A binder for this site on a bacterial XRE family transcriptional regulator has a mixed surface to deal with. Aromatic and aliphatic side chains lie among lysines and glutamates, so the binder must cover the greasy patches while leaving the charges with either water or a partner.

The target sequence is: MVSKKQLLGMRIKEFREKRKFTQDKLAEIVGIDPKHLSRIENGRNYPSFETLEKILDSLEISYEDIFKYSHFLDKKFLIENIEKKLPTLDNEKLKFIYKMINEL

The starting binder, an 86-residue miniprotein with three helices, is: SKKSFGMAASYFGMLISEVFETDDNGSMSEKEKKAEIQEIYKVVKNIKKHAKIMLKKAKDPNLKKAIRLLLRFIDLFLDFQEKLLN

Predicted structure:
């Protein structure tokens, strides 16, 4: 199973290659060590917020390209999926979600 | 900016999912789970730092409200992660 950490790295690599940038070239533009970029692309490290922001800017892509949220799911679909997911969560995860909802 | 806020919120949401999945991963040892959750904890704190900067710079009241809400969610999540780490 591929983790979201690995998926994030794979998507960055994919967009870098579409621009025909080497790891060295993108790392130079972003201002990071090429080894650090390699580790991010291979899913071995999470980028810092600043690093991720610079990568997206350098590749001229949006966070939506990387995170692939569905912007067109209707309310009924969203509710149905939340209702299916909630019973699968243990009490500590449910408490966390409950606290977040109460901040709304 | 609104773009930076969207990125912070999206990345934070991914990291919540990663912690939930890591915690439930039967193929990982407890030591491996804690190491992964600790790495994510550091990234979440880094997002918090940038969200605070965004709040100081934001001029739109609706954006400021959204950033404050994100910061509250982050604090709740950091507390949750601390329980997983000990």
């Amino acid at each position: 199973m591929v983790s979201k950490k690995q998926l994030l790295g794979m998507r960055i690599k994919e967009f870098r290659e579409k621009r025909k940038f080497t790891q060295d070239k993108l790392a130079e533009i972003v201002g990071i060590d090429p080894k650090h970029l390699s580790r991010i692309e291979n899913g071995r490290n999470y980028p810092s917020f600043e690093t991720l922001e610079k990568i997206l800017d350098s590749l001229e892509i949006s966070y939506e390209d990387i995170f692939k949220y569905s912007h067109f799911l209707d309310k009924k679909f969203l509710i149905e999926n939340i209702e299916k997911k909630l019973p699968t969560l243990d009490n500590e995860k449910l408490k966390f979600i409950y606290k977040m909802i109460n901040e709304l | 900016s609104k773009k930076s806020f969207g990125m912070a919120a999206s990345y934070f949401g991914m990291l919540i999912s990663e912690v939930f999945e890591t915690d439930d991963n039967g193929s990982m040892s407890e030591k491996e789970k804690k190491a992964e959750i600790q790495e994510i904890y550091k990234v979440v704190k880094n997002i918090k730092k940038h969200a605070k900067i965004m709040l100081k710079k934001a001029k739109d009241p609706n954006l400021k409200k959204a950033i404050r809400l994100l910061l509250r969610f982050i604090d709740l999540f950091l507390d949750f992660q601390e329980k997983l780490l000990n």

All structures here are computed rather than measured, and each change in binding reflects how a structure prediction model rates that variant's interface. Every round makes one substitution in the parent, the best binder so far.

## Round 1: Tyr11Met

Can methionine stand in for Tyr11, on the binder's first helix? The tyrosine hydrogen bonds to the backbone of target Pro47 and rests against Pro47, Leu52 and Phe67.

The modelled interface deteriorates, and the parent stays. Methionine reaches target Phe49, Leu52 and Phe67 but gives up Pro47, while binder Glu18 loses its hydrogen bond to target Tyr46. Hydrophobic contact alone probably cannot replace a ring anchored by its hydroxyl.

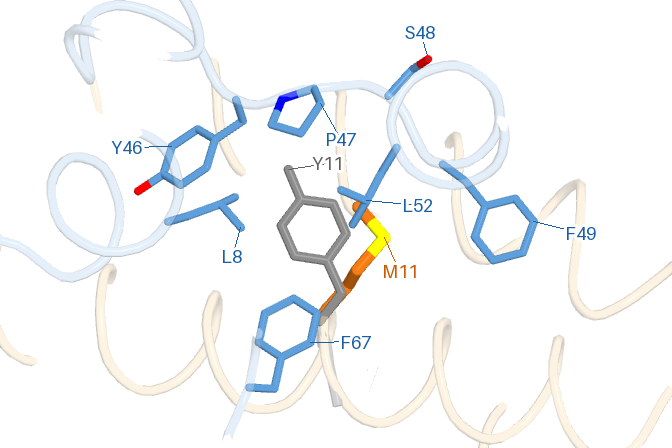
Tyr11Met, with the old side chain in gray, the new one in orange and target residues including Pro47, Leu52 and Phe67 in blue. In every panel, a dashed line is a polar contact in that particular model; the text follows the consensus of the predictions, so the two can differ.

## Round 2: Gly6Leu

Binder Gly6, in the first helix, only grazes target Tyr63. What does a leucine do here?

Predicted binding is about the same, so glycine remains. Leucine does lie against Tyr63, but binder Ser10 loses its contact with that ring, so one contact may simply replace another.

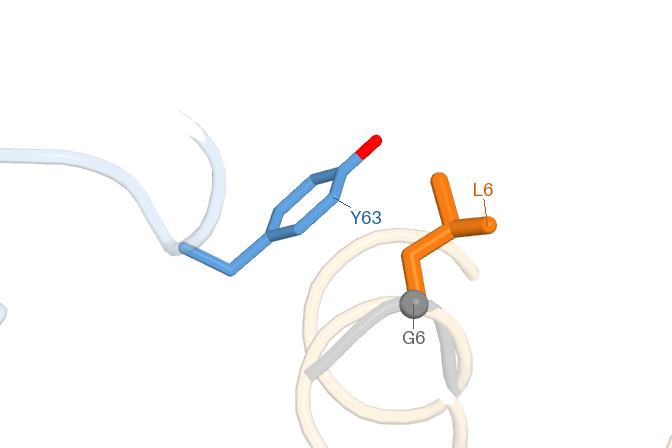
Gly6Leu beside target Tyr63.

## Round 3: Glu18Asn

What happens when Glu18, further along the binder's first helix, becomes a shorter, neutral asparagine? The glutamate touches target Lys4 and Tyr46, and hydrogen bonds to Tyr46 and the backbone of Lys4 and Lys5.

The variant is level with the parent in silico and is set aside. Asparagine keeps only the bond to Tyr46, and binder Glu36 gains contact with target Lys5. The glutamate's backbone bonds apparently bring little net benefit.

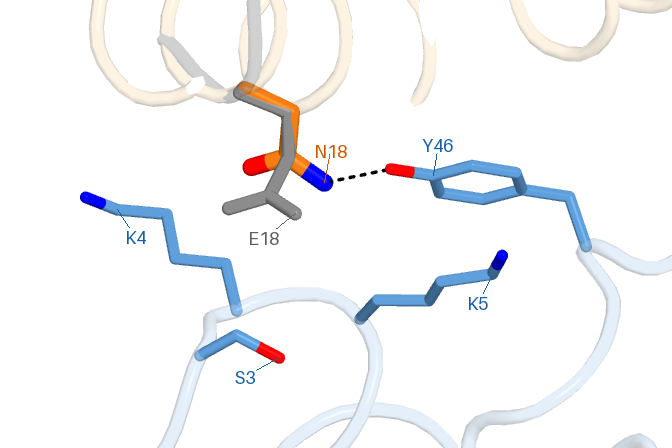
Glu18Asn with target Lys4, Lys5 and Tyr46.

## Round 4: Ser10Asn

Ser10, on the binder's first helix, meets target Tyr63, Phe67 and Tyr69, with a backbone hydrogen bond to Tyr69. How does asparagine compare?

No real change in affinity is expected, and serine stays. Asparagine still touches Tyr63 and Phe67 but lets go of Tyr69, which suggests that this link is dispensable.

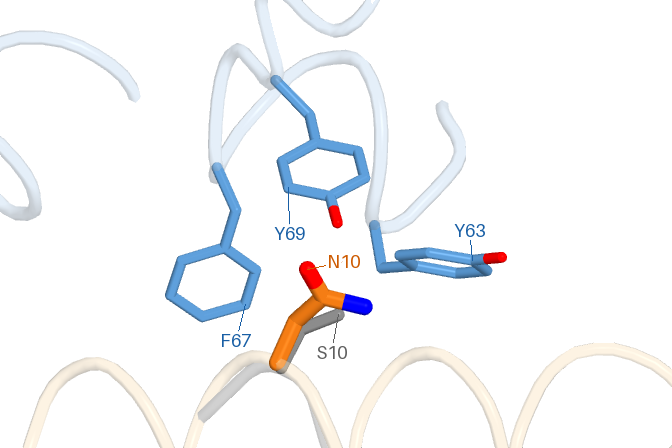
Ser10Asn among target Tyr63, Phe67 and Tyr69.

## Round 5: His50Gln

On the binder's second helix, His50 leans against target Phe49 and Glu50. Does swapping its ring for glutamine's amide matter?

The modelled interface holds steady, and the parent is retained. Glutamine keeps both contacts and adds a hydrogen bond to Glu50, while binder Asn46 parts from target Ser48. The new bond may be worth little more than the bonds to water it replaces.

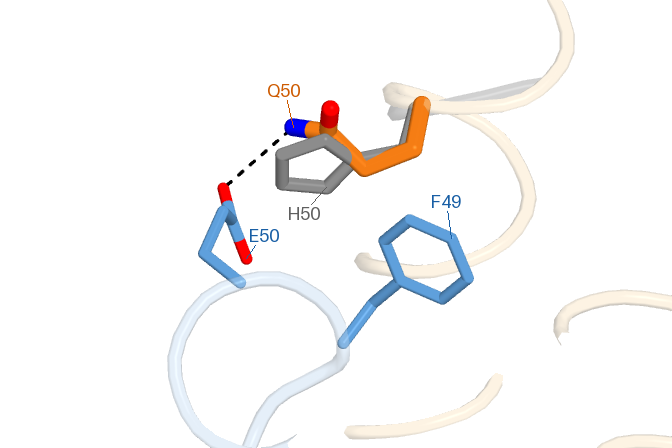
His50Gln next to target Phe49 and Glu50.

## Round 6: Phe20Trp

Binder Phe20, in the first helix, sits among target Leu89, Lys93, Phe96 and Ile97. How does the larger tryptophan fare?

This is a poorer predicted binder, so phenylalanine stays. Tryptophan loses Leu89 while keeping the other neighbours, and binder Asp23 no longer lies against target Lys93. The broader ring probably matches the shape of this patch less well.

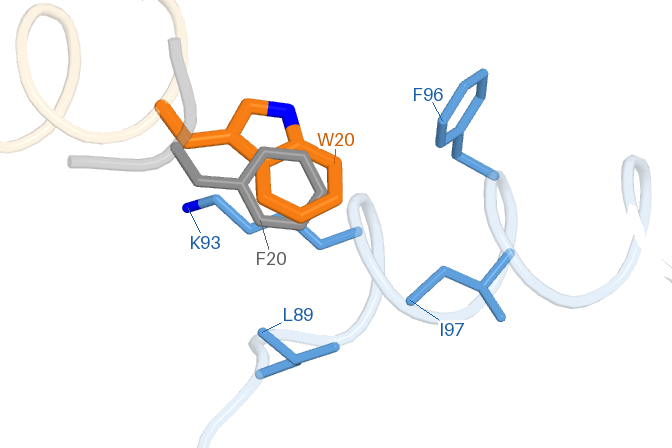
Phe20Trp with target Leu89, Lys93, Phe96 and Ile97.

## Round 7: Gly6Ala

What if binder Gly6, with its glancing approach to target Tyr63, gains just a methyl group?

Alanine leaves predicted binding essentially unchanged and is not kept. It makes contact with Tyr63, and it generally suits a helix better than glycine, but neither feature seems to count for much here.

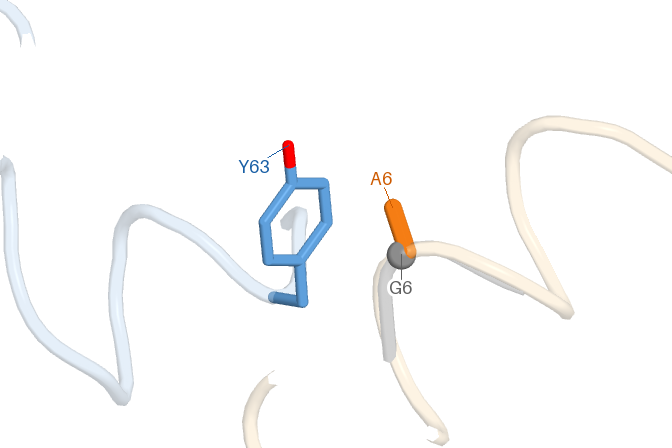
Gly6Ala facing target Tyr63.

## Round 8: Met7Leu

Met7, on the binder's first helix, is surrounded by target Phe49, Leu52, Glu53, Leu56 and Tyr63. What comes of putting leucine in this largely hydrophobic pocket?

The substitution is predicted to strengthen binding, and it becomes part of the parent. Leucine touches the same residues, and binder Ser10 loses contact with target Tyr63, so the contacts do not explain the gain. A branched side chain may fit more snugly, with less flexibility to surrender on binding.

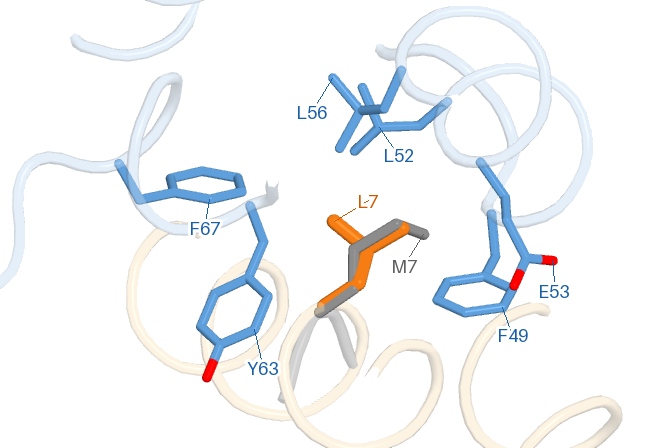
Met7Leu amid target Phe49, Leu52, Glu53, Leu56 and Tyr63.

## Round 9: Tyr11His

Histidine, like tyrosine, is a ring that can donate a hydrogen bond. Can it take over from binder Tyr11, which bonds to the backbone of target Pro47 and touches Pro47, Leu52 and Phe67?

The modelled interface deteriorates sharply, and tyrosine stays. Histidine retains Leu52 and Phe67 but loses Pro47 altogether, and binder Val43 comes away from target Tyr46. Methionine also loses Pro47, so tyrosine's reach to that backbone probably matters. Histidine may pay extra for bringing a polar ring among hydrophobic neighbours.

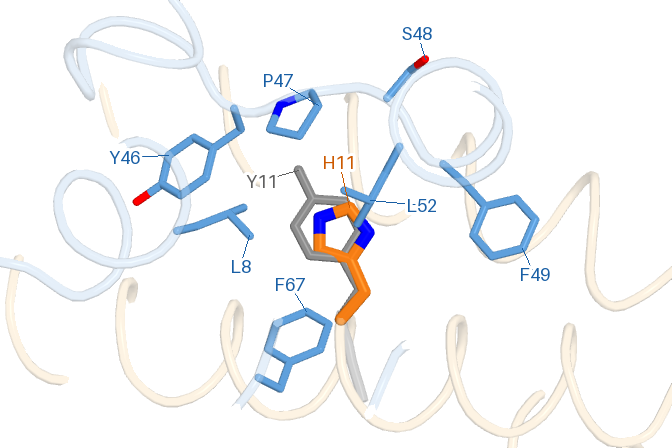
Tyr11His with target Tyr46, Pro47, Leu52 and Phe67.

## Round 10: Ala8Trp

Ala8, on the binder's first helix, sets its methyl against target Phe49. What does tryptophan's much larger surface do?

A large drop in affinity is expected, and the variant is discarded. Tryptophan finds no partner beyond Phe49, and binder Met54 loses its contact with that ring. The likely cause is crowding where the binder's first two helices close around Phe49.

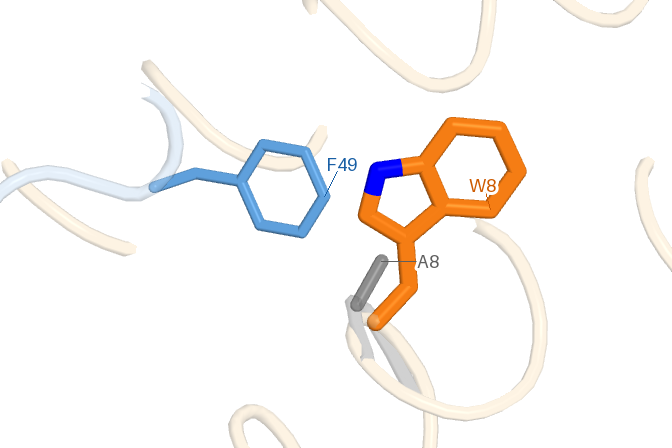
Ala8Trp against target Phe49.

## Round 11: Phe73Ala

On the binder's third helix, Phe73 covers target Met100, Glu103 and Leu104. What follows from trimming it to alanine?

The variant underperforms in silico, so the ring is kept. Alanine only brushes target Phe96 and Met100, and binder Leu69 and Arg72 no longer rest on target Glu103. The phenylalanine appears both to cover hydrophobic surface and to help seat its neighbours.

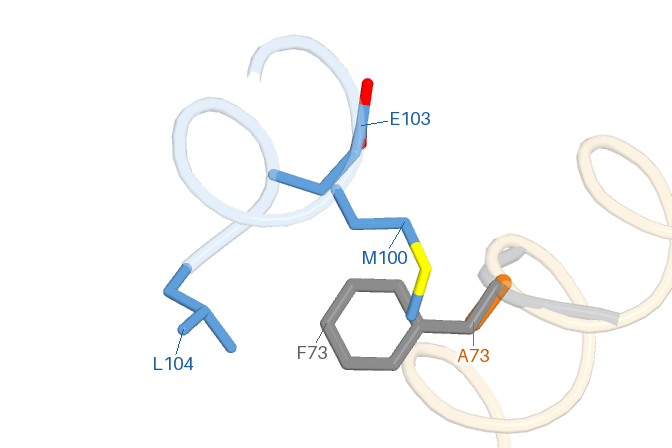
Phe73Ala opposite target Met100, Glu103 and Leu104.

## Round 12: His50Tyr

In the current parent, binder His50 touches only target Phe49. Does a tyrosine make a difference?

The two are comparable predicted binders, and histidine remains. Tyrosine contacts target Phe49 and Glu50 and hydrogen bonds to the latter. As with glutamine, bonding to this glutamate seems to offer little.

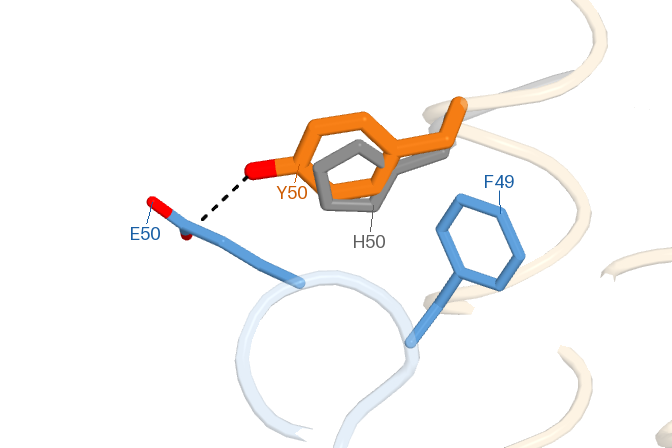
His50Tyr beside target Phe49 and Glu50.

## Round 13: Ile47Val

Ile47, on the binder's second helix, also borders target Phe49. What is the effect of valine, one carbon smaller?

Predicted binding hardly moves, and the parent is unchanged. Valine has only a faint contact with Phe49, suggesting that this position plays a minor part in holding the ring.

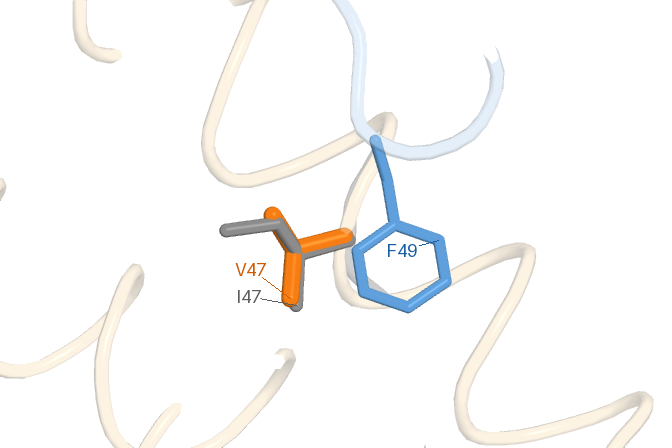
Ile47Val near target Phe49.

## Round 14: Met14Tyr

Met14 extends from the binder's first helix to target Lys4, Leu8, Tyr46 and Phe67. How does tyrosine behave in its place?

It ties with the parent in silico and is not carried forward. Tyrosine keeps those neighbours and hydrogen bonds to the backbone of Lys4 and Leu8. Meanwhile target Tyr46 gains contact with binder Tyr11, but loses its bonds to binder Glu18 and Glu36 and its packing with Glu39. The gains and losses may cancel.

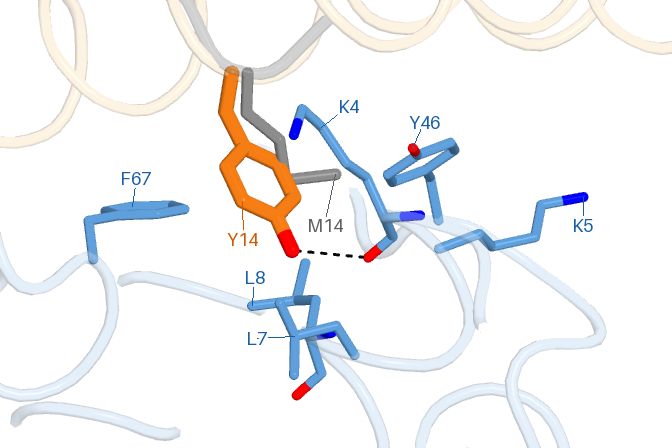
Met14Tyr with target Lys4, Leu8, Tyr46 and Phe67.

## Round 15: Glu18Ala

Binder Glu18 still hydrogen bonds to target Tyr46 and the backbone of Lys4 and Lys5. What happens when it is cut back to alanine?

The modelled interface improves, and the parent now carries Met7Leu + Glu18Ala. Alanine touches only Lys4, but its surroundings rearrange. Binder Glu21 bonds to the backbone of target Lys4, binder Tyr11 reaches target Leu8, and binder Glu36 settles against target Lys5. Some contacts go, including hydrogen bonds from binder Ser17 to target Lys4 and from binder Glu36 to target Tyr46.

A polar group here may cost more to strip of water than its bonds repay. That would fit asparagine matching glutamate while small, helix-friendly alanine does better.

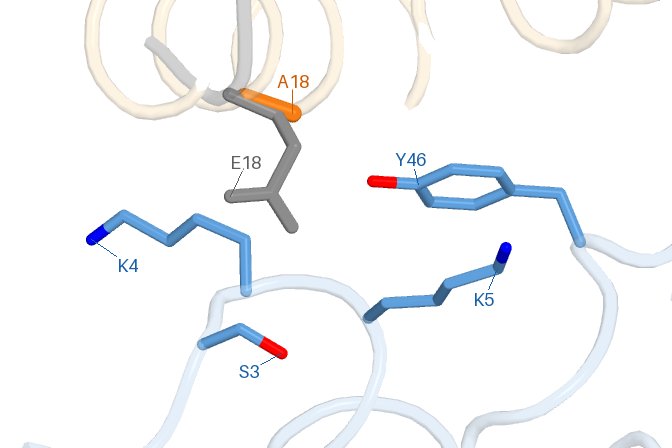
Glu18Ala alongside target Lys4, Lys5 and Tyr46.

## Round 16: Leu7Tyr

Binder Leu7 occupies the pocket lined by target Phe49, Leu52, Glu53, Leu56 and Tyr63. How does that pocket take to tyrosine?

The substitution is expected to reduce affinity, so leucine stays. Tyrosine hydrogen bonds to target Asp57 and the backbone of Ile61, and binder Lys3 gains a salt bridge to Asp57, but contact with target Leu52 disappears. A compact aliphatic fit seems to matter more here than added polar bonds.

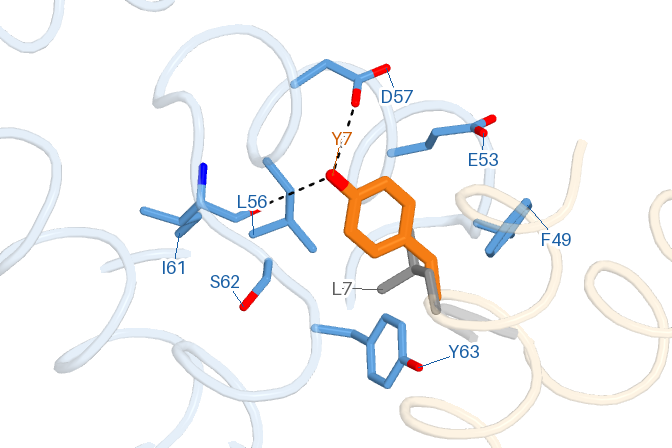
Leu7Tyr with target Phe49, Leu56, Asp57, Ile61 and Tyr63.

## Round 17: Ile40Tyr

Ile40, on the binder's second helix, lies against target Tyr46. What if a tyrosine meets that ring instead?

The result is a far poorer predicted binder, and isoleucine is retained. The new ring still touches Tyr46, as binder Ala18 now does, but binder Glu39 and Glu36 lose their packing against target Tyr46 and Lys5, respectively. The extra bulk may disturb the fit, though these shifts do not fully explain so large a drop.

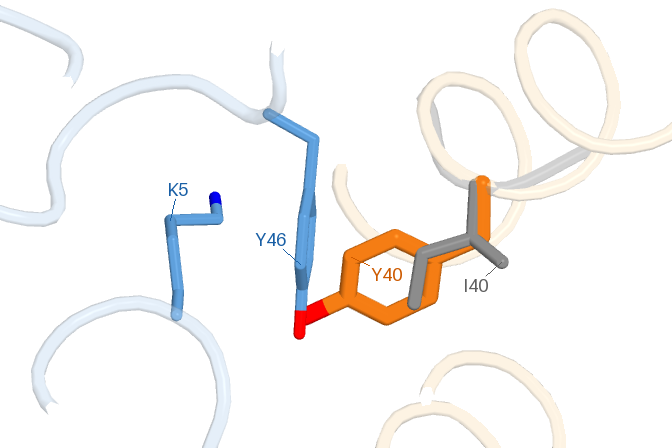
Ile40Tyr near target Lys5 and Tyr46.

## Round 18: Glu36Pro

Glu36, also on the binder's second helix, rests against target Lys5 and forms a salt bridge with it. How does proline do here?

It is predicted to weaken binding, and glutamate stays. Proline makes no lasting contact with the target, and binder Glu39 loses its bond to the backbone of target Tyr46, although binder Val43 regains contact with that residue. The missing charge pair is a likely cause, and proline may also distort the helix.

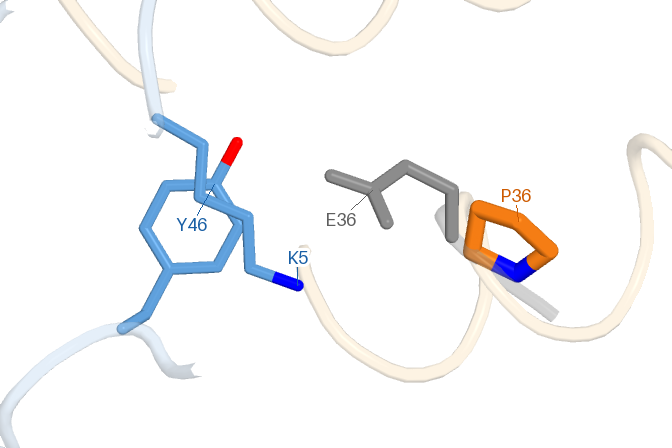
Glu36Pro with target Lys5 and Tyr46.

## Round 19: Gly6Ser

Binder Gly6 remains just within reach of target Tyr63. Does a small polar serine change anything?

The modelled interface is about as good as before, and the parent stands. Serine contacts Tyr63, while binder Ile47 slips away from target Phe49. As with leucine and alanine, touching Tyr63 from here seems to earn nothing overall.

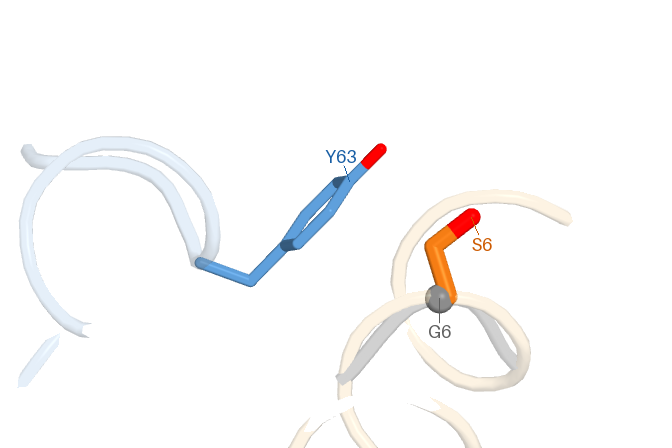
Gly6Ser next to target Tyr63.

## What the predictions favor

The best design in the series is Met7Leu + Glu18Ala, which outperforms the starting binder in silico by a wide margin and has a confidently predicted interface.

Its sequence is: SKKSFGLAASYFGMLISAVFETDDNGSMSEKEKKAEIQEIYKVVKNIKKHAKIMLKKAKDPNLKKAIRLLLRFIDLFLDFQEKLLN

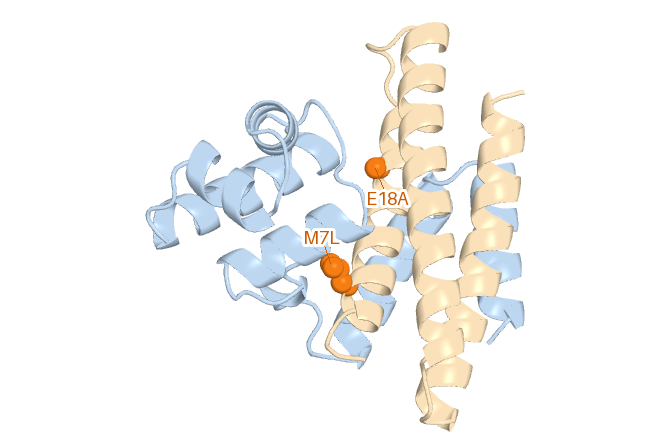
The whole final complex, with the target in pale blue, the binder in pale orange and the side chains of Met7Leu + Glu18Ala as orange spheres.

The predictions favor hydrophobic side chains closely matched to their sites, many of them on the binder's first helix. Position 7 does best with leucine, in the pocket around target Leu52 and Leu56. Position 11 calls for tyrosine, which combines a ring against target Leu52 and Phe67 with a bond to the Pro47 backbone. Phenylalanine is preferred to tryptophan at binder position 20, by target Leu89 and Phe96, and to alanine at position 73, over target Met100 and Leu104.

Near target Lys4 and Lys5, the models favor a small alanine at binder position 18 and a salt-bridging glutamate over proline at 36. Binder positions 6, 10, 14, 47 and 50 accept the substitutions tried with little predicted effect, even when these add hydrogen bonds. The changes to avoid most are large aromatics at binder positions 8 and 40, which face target Phe49 and Tyr46, and the loss of tyrosine at position 11.